# Side-chain replacements in a nanobody against a DUF1579 protein

The target is a DUF1579 domain-containing protein from Actinomycetes, and the sequence used may be just one domain of it.

Target sequence: MTTTSRPENHGRPGSADIPDGIPTTRPASLDRLDALTGTWEMEATFAAGYFGPGSPSVTGRDGRTTFEWLDGGFFLTQRFVNEHPAAPSGIAVIGPATDRAGLAVPGAFTQHYYDSRGVARVYQMTLDGGVWKVWREAPGFWQRYTGVISGDGDTITGAWEASADGQEWKHDFGLTYARAS

The binding site combines beta strands with neighbouring loops, and it mixes aromatic side chains with charged ones. The binder is a 124-residue nanobody whose three variable loops are called CDR1, CDR2 and CDR3.

Starting nanobody: QVQLQESGGGLVQAGGSLKLSCTASGLIVGDVAMGWFRQIARKKREFVASISPLGTLTNYLDSVKGRFIISRDDAKNTLYLQMNSLKPEDTAVYYCAARLGFFGLVTEKTADYWGQGTQVTVSS

The predicted pose of the binder on its target:
Amino acid sequence: MTTTSRPENHGRPGSADIPDGIPTTRPASLDRLDALTGTWEMEATFAAGYFGPGSPSVTGRDGRTTFEWLDGGFFLTQRFVNEHPAAPSGIAVIGPATDRAGLAVPGAFTQHYYDSRGVARVYQMTLDGGVWKVWREAPGFWQRYTGVISGDGDTITGAWEASADGQEWKHDFGLTYARAS
Amino acid sequence: QVQLQESGGGLVQAGGSLKLSCTASGLIVGDVAMGWFRQIARKKREFVASISPLGTLTNYLDSVKGRFIISRDDAKNTLYLQMNSLKPEDTAVYYCAARLGFFGLVTEKTADYWGQGTQVTVSS
């Protein structure tokens, strides 16, 4: 049984850079992330040779991820697990993207990602019109995920892509989420 | 601009050792899959060793298993190939390569970046 808890929006501070004496409220655009809450089964699809010369194609269905609001409602936490030895387990924290003054940018989010390989990355994220985008622009290695949330909200179909510089993109691997029954 | 620069090649007697280095600029070595390939004269470039992002998976050409060790130093942004018990058959130009992707290991067909190569010559 998955419990979704989102605290009342009562202006709790989300940033140490918010000026004293100015009330803060939870950015309304965070409500968009409710579409992600709950527990999902992950299906990852990798082409032959992805994990090394001679490796077969792989469809991994042993992954599970849970999104829950952290108390206060400013950050959506994610915990994911995979049973396949080559697939990582880990956590992410998703919250408002901030400008240089530390103020939330409406409709823009960051995802701080950490996994069992020791990877730590910061992704940019949006969720607009049922389209979930996650991307990162590191030197020489850009990544993006585009996932489309189904009309009933129960499936997210998407894939990761990679690019050297954002101009040409290649398929990395497929990643589909289905709500756990 | 991504550049991969190999070094450490040279002449060595059979049974000896060499350590190759590949220093990257414009790319974080630990962030991507990296590998070593070699081109023996008049042959196609062949896979030698690979390492996944952050070093959790490695793979080796069968004929070098137990003799060659791939590794990296994230602080120096450098990939290594320690080559031990060298044989004349190991004589080749050695290339460093990188593959962009979340996971995976680099192959000849999936490599996105290549170095210029360093010559290794093993005399009998």

Residues are numbered sequentially along each chain, not by an antibody scheme. All structures and binding outcomes here come from computation, and none has been measured. Each variant carries one or more replacements in the nanobody and is compared with the parent sequence, meaning the best design up to that point.

## Leu54Tyr

Replacing Leu54 in CDR2 with tyrosine gives a predicted gain. The leucine lies against target Gly118 and Val119, whereas the tyrosine keeps Val119 and rests on Arg117. An aromatic ring can cover both a hydrophobic side chain and the long stem of an arginine, which may explain the advantage. This variant becomes the parent sequence.

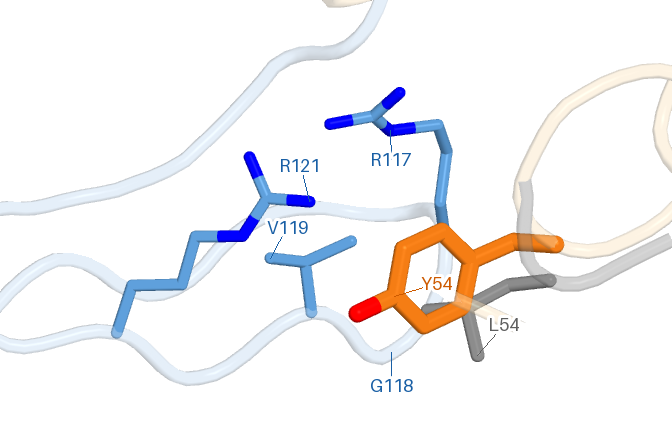
Leu54Tyr near target Arg117, Gly118, Val119 and Arg121, with the old side chain in gray, the new one in orange and target residues in blue. The close-ups each come from a single predicted structure, whose polar contacts are dashed; the text counts only contacts that most of the models share.

## Tyr54Gly

Removing the same side chain with Tyr54Gly is predicted to be harmless. Glycine only grazes target Arg117 and Val119, while nanobody Asp31 gains a backbone hydrogen bond to target Arg121. That bond may offset the lost packing, but the result cautions against treating the ring as essential. The parent sequence keeps Tyr54.

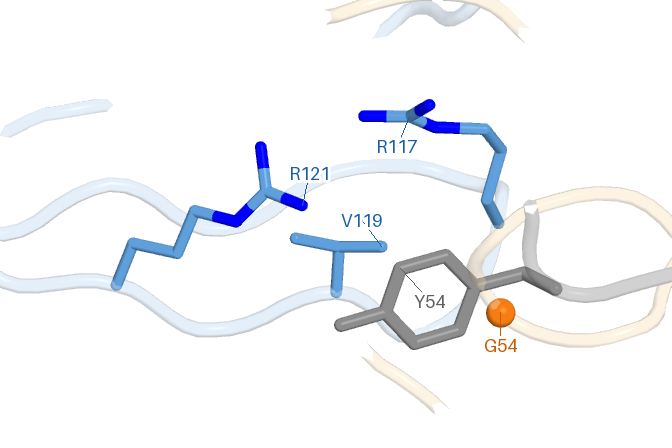
Tyr54Gly with target Arg117, Val119 and Arg121.

## Leu100Val

The CDR3 variant Leu100Val is inferior by the score. Leucine touches target Phe141, Ser163 and Ala164. Valine, one carbon shorter, loses Ser163 and adds a backbone hydrogen bond to target Lys170. The longer side chain probably fills this patch better, and the new bond seems not to make up the difference. Leu100 stays.

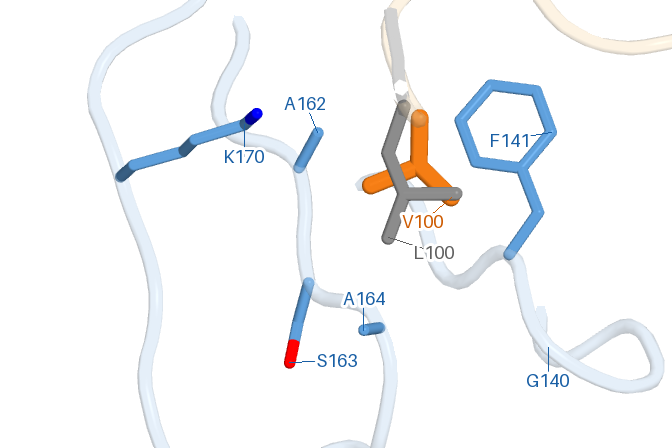
Leu100Val among target Gly140, Phe141, Ala162, Ser163, Ala164 and Lys170.

## Gly104Arg

Putting arginine in place of CDR3 Gly104 is predicted to be damaging. The glycine merely brushes target Tyr50 and Phe51. Arginine leans on target Tyr50, hydrogen-bonds to the backbone of His171 and forms a salt bridge with Asp172.

These look like useful additions, but nanobody Arg99 loses both its packing and its hydrogen bond with target Tyr50, although it also escapes the like charge of Lys170. The bulky newcomer may displace its neighbour, or the loop may need glycine's flexibility. New contacts have to be weighed against those they disturb, and the parent sequence retains Gly104.

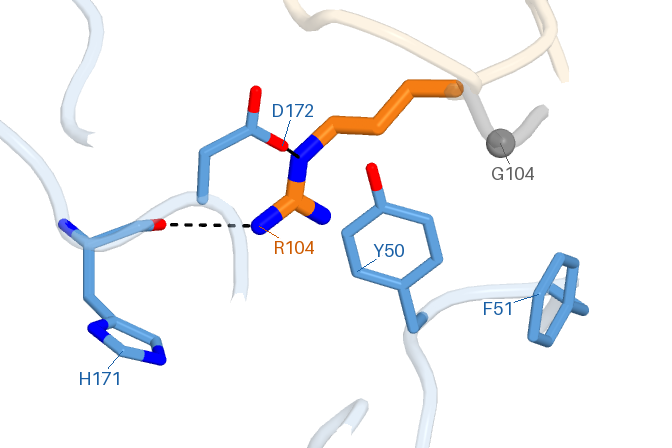
Gly104Arg beside target Tyr50, Phe51, His171 and Asp172.

## Asp112Phe

Asp112Phe, near the end of CDR3, is predicted to be tolerated. The aspartate's salt bridge with target Lys170 gives way to a ring packed against target Ala164, and nanobody Arg99 no longer sits close to that lysine. Either the salt bridge is worth little, or the new packing and reduced repulsion balance its loss. With no gain, the replacement is not carried forward.

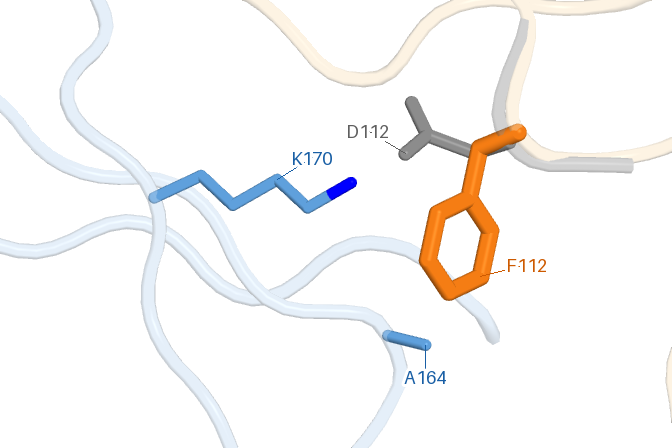
Asp112Phe with target Ala164 and Lys170.

## Ile28Phe

In CDR1, Ile28Phe leaves the predicted outcome essentially unchanged. Neither side chain makes a lasting contact with the target, so the extra hydrophobic surface apparently has nothing to cover. Ile28 remains.

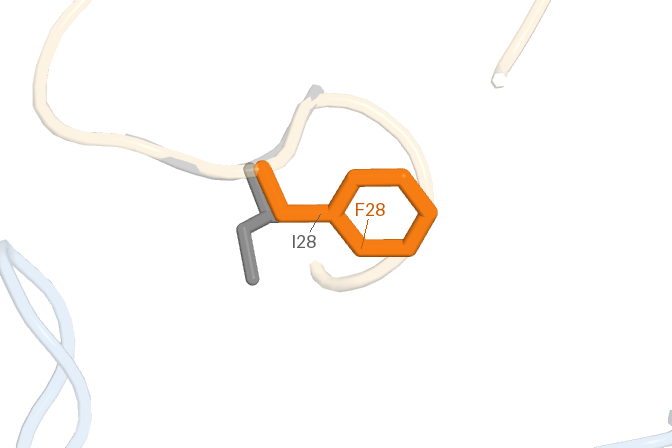
Ile28Phe, with no target residue near enough to be drawn.

## Phe102Ile

The CDR3 variant Phe102Ile is level with the parent sequence by the score. Both residues sit against target Trp160 and Phe173, and both make backbone hydrogen bonds with target Arg117 and Asp172. Nanobody Asp31 slips off target Phe141, at no evident net cost. Position 102 therefore seems not to need a ring, even with aromatic partners. The parent sequence is unchanged.

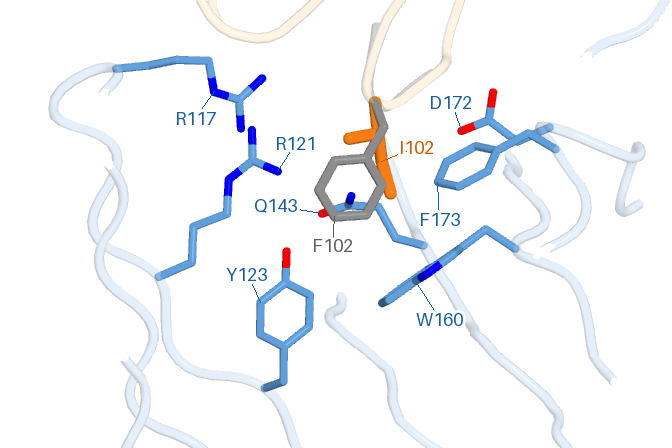
Phe102Ile in the target region that includes Arg117, Trp160, Asp172 and Phe173.

## Phe102Gln

Glutamine at the same position, Phe102Gln, is predicted to be advantageous. It preserves the packing on target Trp160 and Phe173 and the backbone bond to Asp172, and it also reaches target Gln143. The backbone bond to target Arg117 disappears, as does the bond from nanobody Arg99 to the target's Tyr50 backbone.

A plausible reading is that this spot suits a flexible carbon stem against the rings, with a polar tip for the more polar surroundings. Neither phenylalanine nor isoleucine offers that combination. Gln102 joins Tyr54 in the parent sequence.

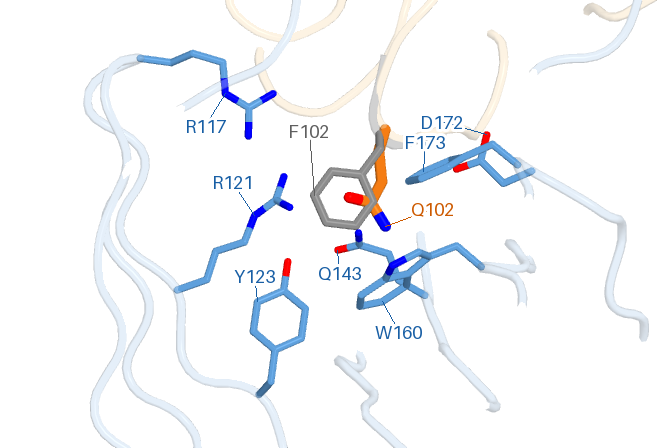
Phe102Gln with target residues including Arg117, Gln143, Trp160, Asp172 and Phe173.

## Asp31Leu, Gln102Ile and Asp112Glu

Together, Asp31Leu, Gln102Ile and Asp112Glu produce a large predicted loss. In CDR1, Leu31 still touches target Phe141 but cannot form the aspartate's salt bridges with Arg121 and Arg136. Ile102 keeps target Trp160, Phe173 and the backbone bond to Asp172, but loses Gln143. Glu112 scarcely reaches target Lys170, so that salt bridge goes too. Elsewhere, nanobody Gly26 and Tyr113 lose their hydrogen bonds to the target's Gly140 backbone, while nanobody Thr107 picks up target Gly49.

The earlier variants suggest that isoleucine gives back the gain from glutamine and that the Lys170 bridge is replaceable. Asp31Leu is thus a reasonable suspect, but this variant cannot apportion the blame. All three replacements are discarded.

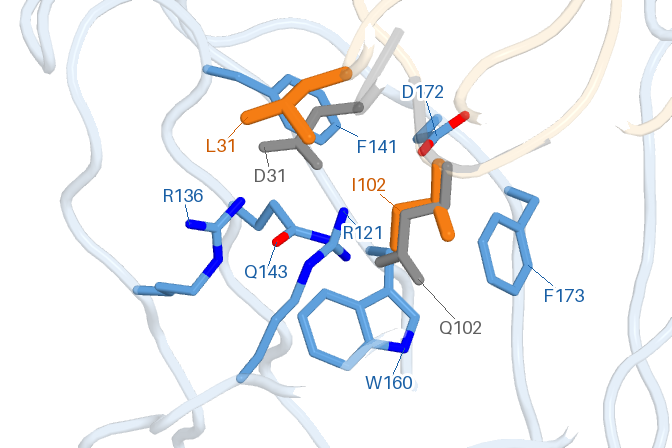
Asp31Leu and Gln102Ile with target Arg121, Arg136, Phe141, Gln143, Trp160, Asp172 and Phe173.

## Val29Phe, Thr56Val and Gly101Thr

The combination of Val29Phe in CDR1, Thr56Val in CDR2 and Gly101Thr in CDR3 is superior by the score. Position 29 has no stable target contact before or after, and Val56 rests on target Arg117 just as threonine does. The clearest change is at position 101. Glycine only skims the surface, whereas threonine hydrogen-bonds to target Tyr50 and Asp172, as suits a small hydroxyl-bearing side chain between two polar partners.

The surrounding interface shifts as well. Nanobody Ile28 meets target Pro139, nanobody Leu57 meets target Ala86, and nanobody Arg99 trades its packing on target Tyr50 for a hydrogen bond to that residue's backbone. Nanobody Gly26 and Leu100 let go of target Gly140 and Ser163, respectively. Thr101 offers an attractive explanation, but no variant isolates it, so the credit belongs to the set. All three enter the parent sequence.

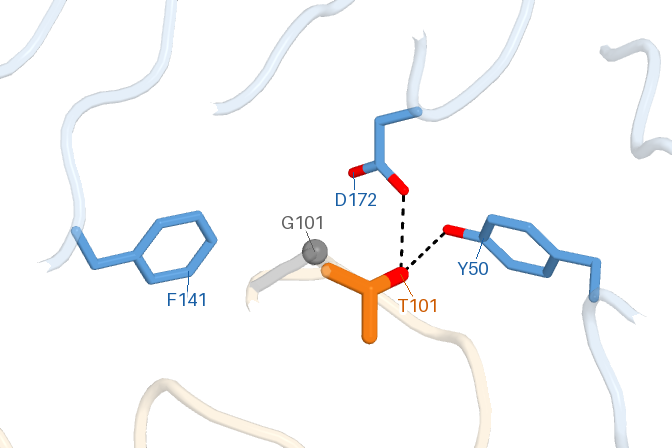
Gly101Thr with target Tyr50, Phe141 and Asp172.

## Asp31Val

On its own, Asp31Val is predicted to be severely harmful. Valine maintains the contact with target Phe141 but gives up the salt bridges to Arg121 and Arg136. A new hydrogen bond from nanobody Tyr54 to target Arg121 and renewed packing of nanobody Arg99 on target Tyr50 do not rescue it.

This single replacement strengthens the suspicion about Asp31Leu. Both put a hydrophobic group beside two positive charges, so the likely requirement is a carboxylate that pairs with the arginines. Asp31 is retained.

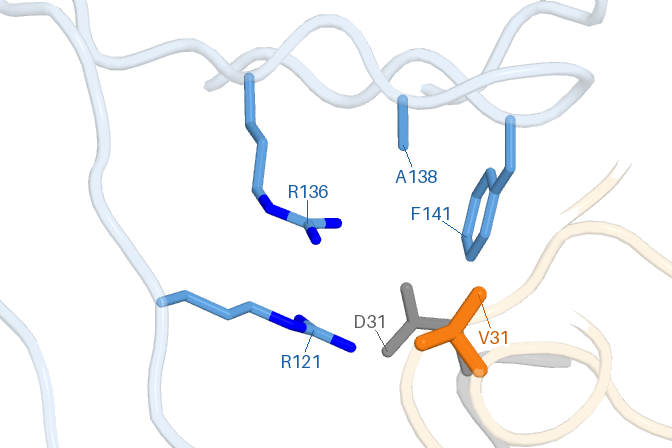
Asp31Val facing target Arg121, Arg136, Ala138 and Phe141.

## Gln102Arg

Gln102Arg brings neither a predicted gain nor a predicted loss. Like glutamine, arginine lies along target Trp160 and Phe173 and keeps the backbone bond to Asp172. It adds a hydrogen bond to target Tyr123. Nanobody Gly104 also gains a backbone bond with target Tyr50, while nanobody Ile28 leaves target Pro139. The tie fits the idea that a flexible stem with a polar end suits this position, charged or not. The parent sequence keeps Gln102.

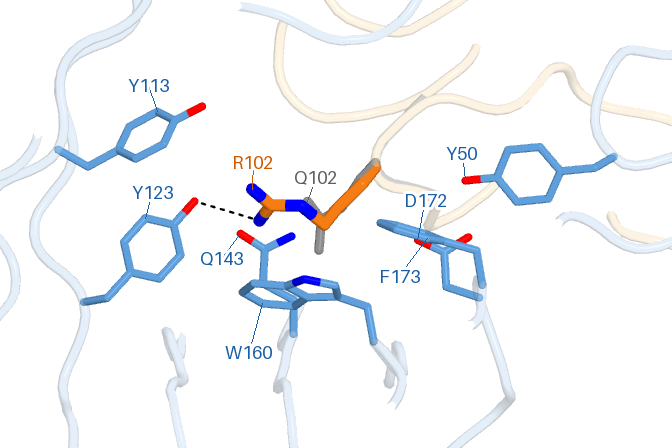
Gln102Arg with target residues including Tyr123, Gln143, Trp160, Asp172 and Phe173.

## Leu105Tyr

A predicted loss follows from Leu105Tyr in CDR3. Both residues make a backbone-to-backbone hydrogen bond with target Tyr50 and lie against Phe51 and Gly52, so their own contacts do not explain it. Nanobody Leu57 does lose its contact with target Phe51, which hints that the larger ring disturbs the packing nearby. Leu105 stays.

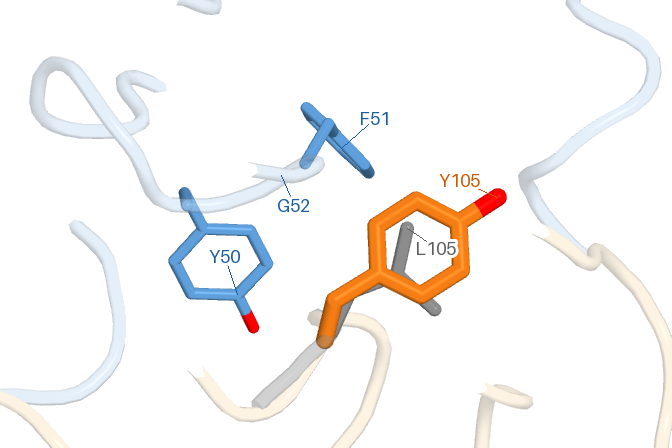
Leu105Tyr against target Tyr50, Phe51 and Gly52.

## Gly26Val, Leu105Lys and Thr107Ser

The variant carrying Gly26Val, Leu105Lys and Thr107Ser is predicted to be harmful. Position 26 in CDR1 is marginal either way, with glycine brushing target Pro139 and Gly140 and valine only Pro139. In CDR3, Lys105 keeps target Phe51 and the backbone bond to Tyr50, and Ser107 keeps target Pro53, but both lose Gly52.

Nanobody Ile28, Phe47 and Val56 also come away from target Pro139, Pro53 and Arg117, respectively. In exchange, nanobody Tyr54 bonds to target Arg121 and nanobody Tyr113 touches target Ala164. Poorer coverage of the target's nonpolar Phe51–Pro53 stretch may be responsible, although the three effects cannot be separated. None of these replacements is kept.

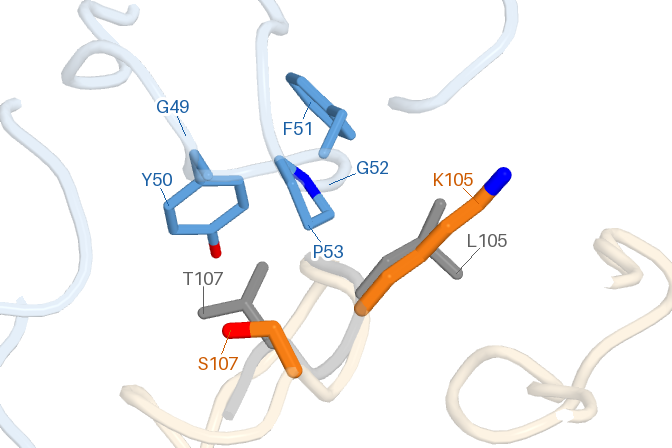
Leu105Lys and Thr107Ser along target Gly49, Tyr50, Phe51, Gly52 and Pro53.

## Phe103Leu

Phe103Leu in CDR3 is predicted to be tolerated, without improvement. Phenylalanine nestles among target Tyr50, Ala86, Pro88 and Phe173. Leucine exchanges Pro88 for Phe46 and Ala87 and preserves the backbone bond with Tyr50, while nanobody Gln102 regains target Gln143. This pocket appears to accept either an aromatic or an aliphatic hydrophobic side chain. Phe103 remains in the parent sequence.

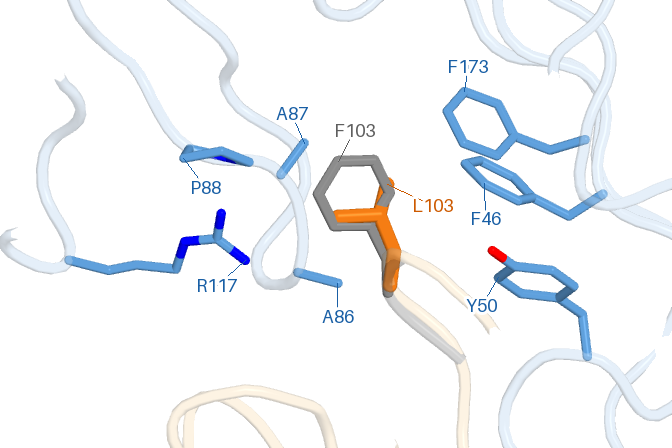
Phe103Leu with target Phe46, Tyr50, Ala86, Ala87, Pro88, Arg117 and Phe173.

## The resulting design

The best design overall carries Val29Phe, Leu54Tyr, Thr56Val, Gly101Thr and Phe102Gln. It is far superior to the starting nanobody by the score, and its interface is predicted with confidence.

Final nanobody: QVQLQESGGGLVQAGGSLKLSCTASGLIFGDVAMGWFRQIARKKREFVASISPYGVLTNYLDSVKGRFIISRDDAKNTLYLQMNSLKPEDTAVYYCAARLTQFGLVTEKTADYWGQGTQVTVSS

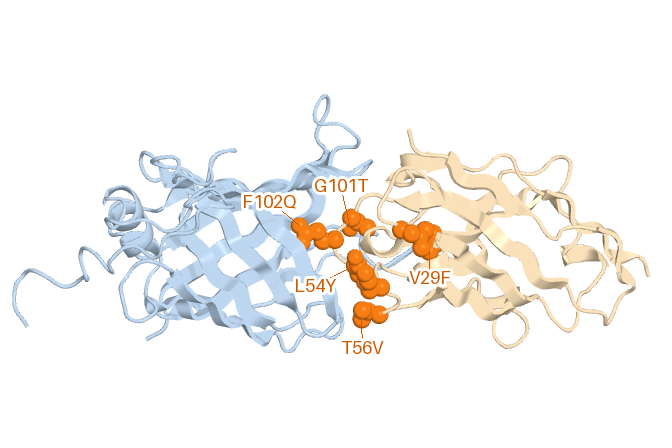
The whole final complex, with the target in pale blue, the nanobody in pale orange and the side chains that differ from the start as orange spheres.

## What this target wants from a binder

The predictions most clearly favor an aspartate at nanobody position 31, paired with target Arg121 and Arg136. The salt bridge from nanobody Asp112 to target Lys170 appears much easier to replace.

CDR3 carries most of the remaining interface. The predictions favor leucine at position 100 against target Phe141 and Ala164, glycine at 104, and leucine at 105 against target Phe51 and Gly52. Position 102 does best with glutamine or arginine beside target Trp160 and Phe173, and position 103 accepts phenylalanine or leucine. Threonine at 101 links target Tyr50 and Asp172, though its support comes only in combination with Phe29 and Val56. In CDR2, tyrosine at 54 is favored over leucine, but glycine does about as well.

The predictions argue against a hydrophobic residue at nanobody position 31, shortening Leu100 to valine, and introducing arginine at 104 or tyrosine at 105. They favor keeping the charge pairing and close packing already in place over adding contacts that unsettle their neighbours.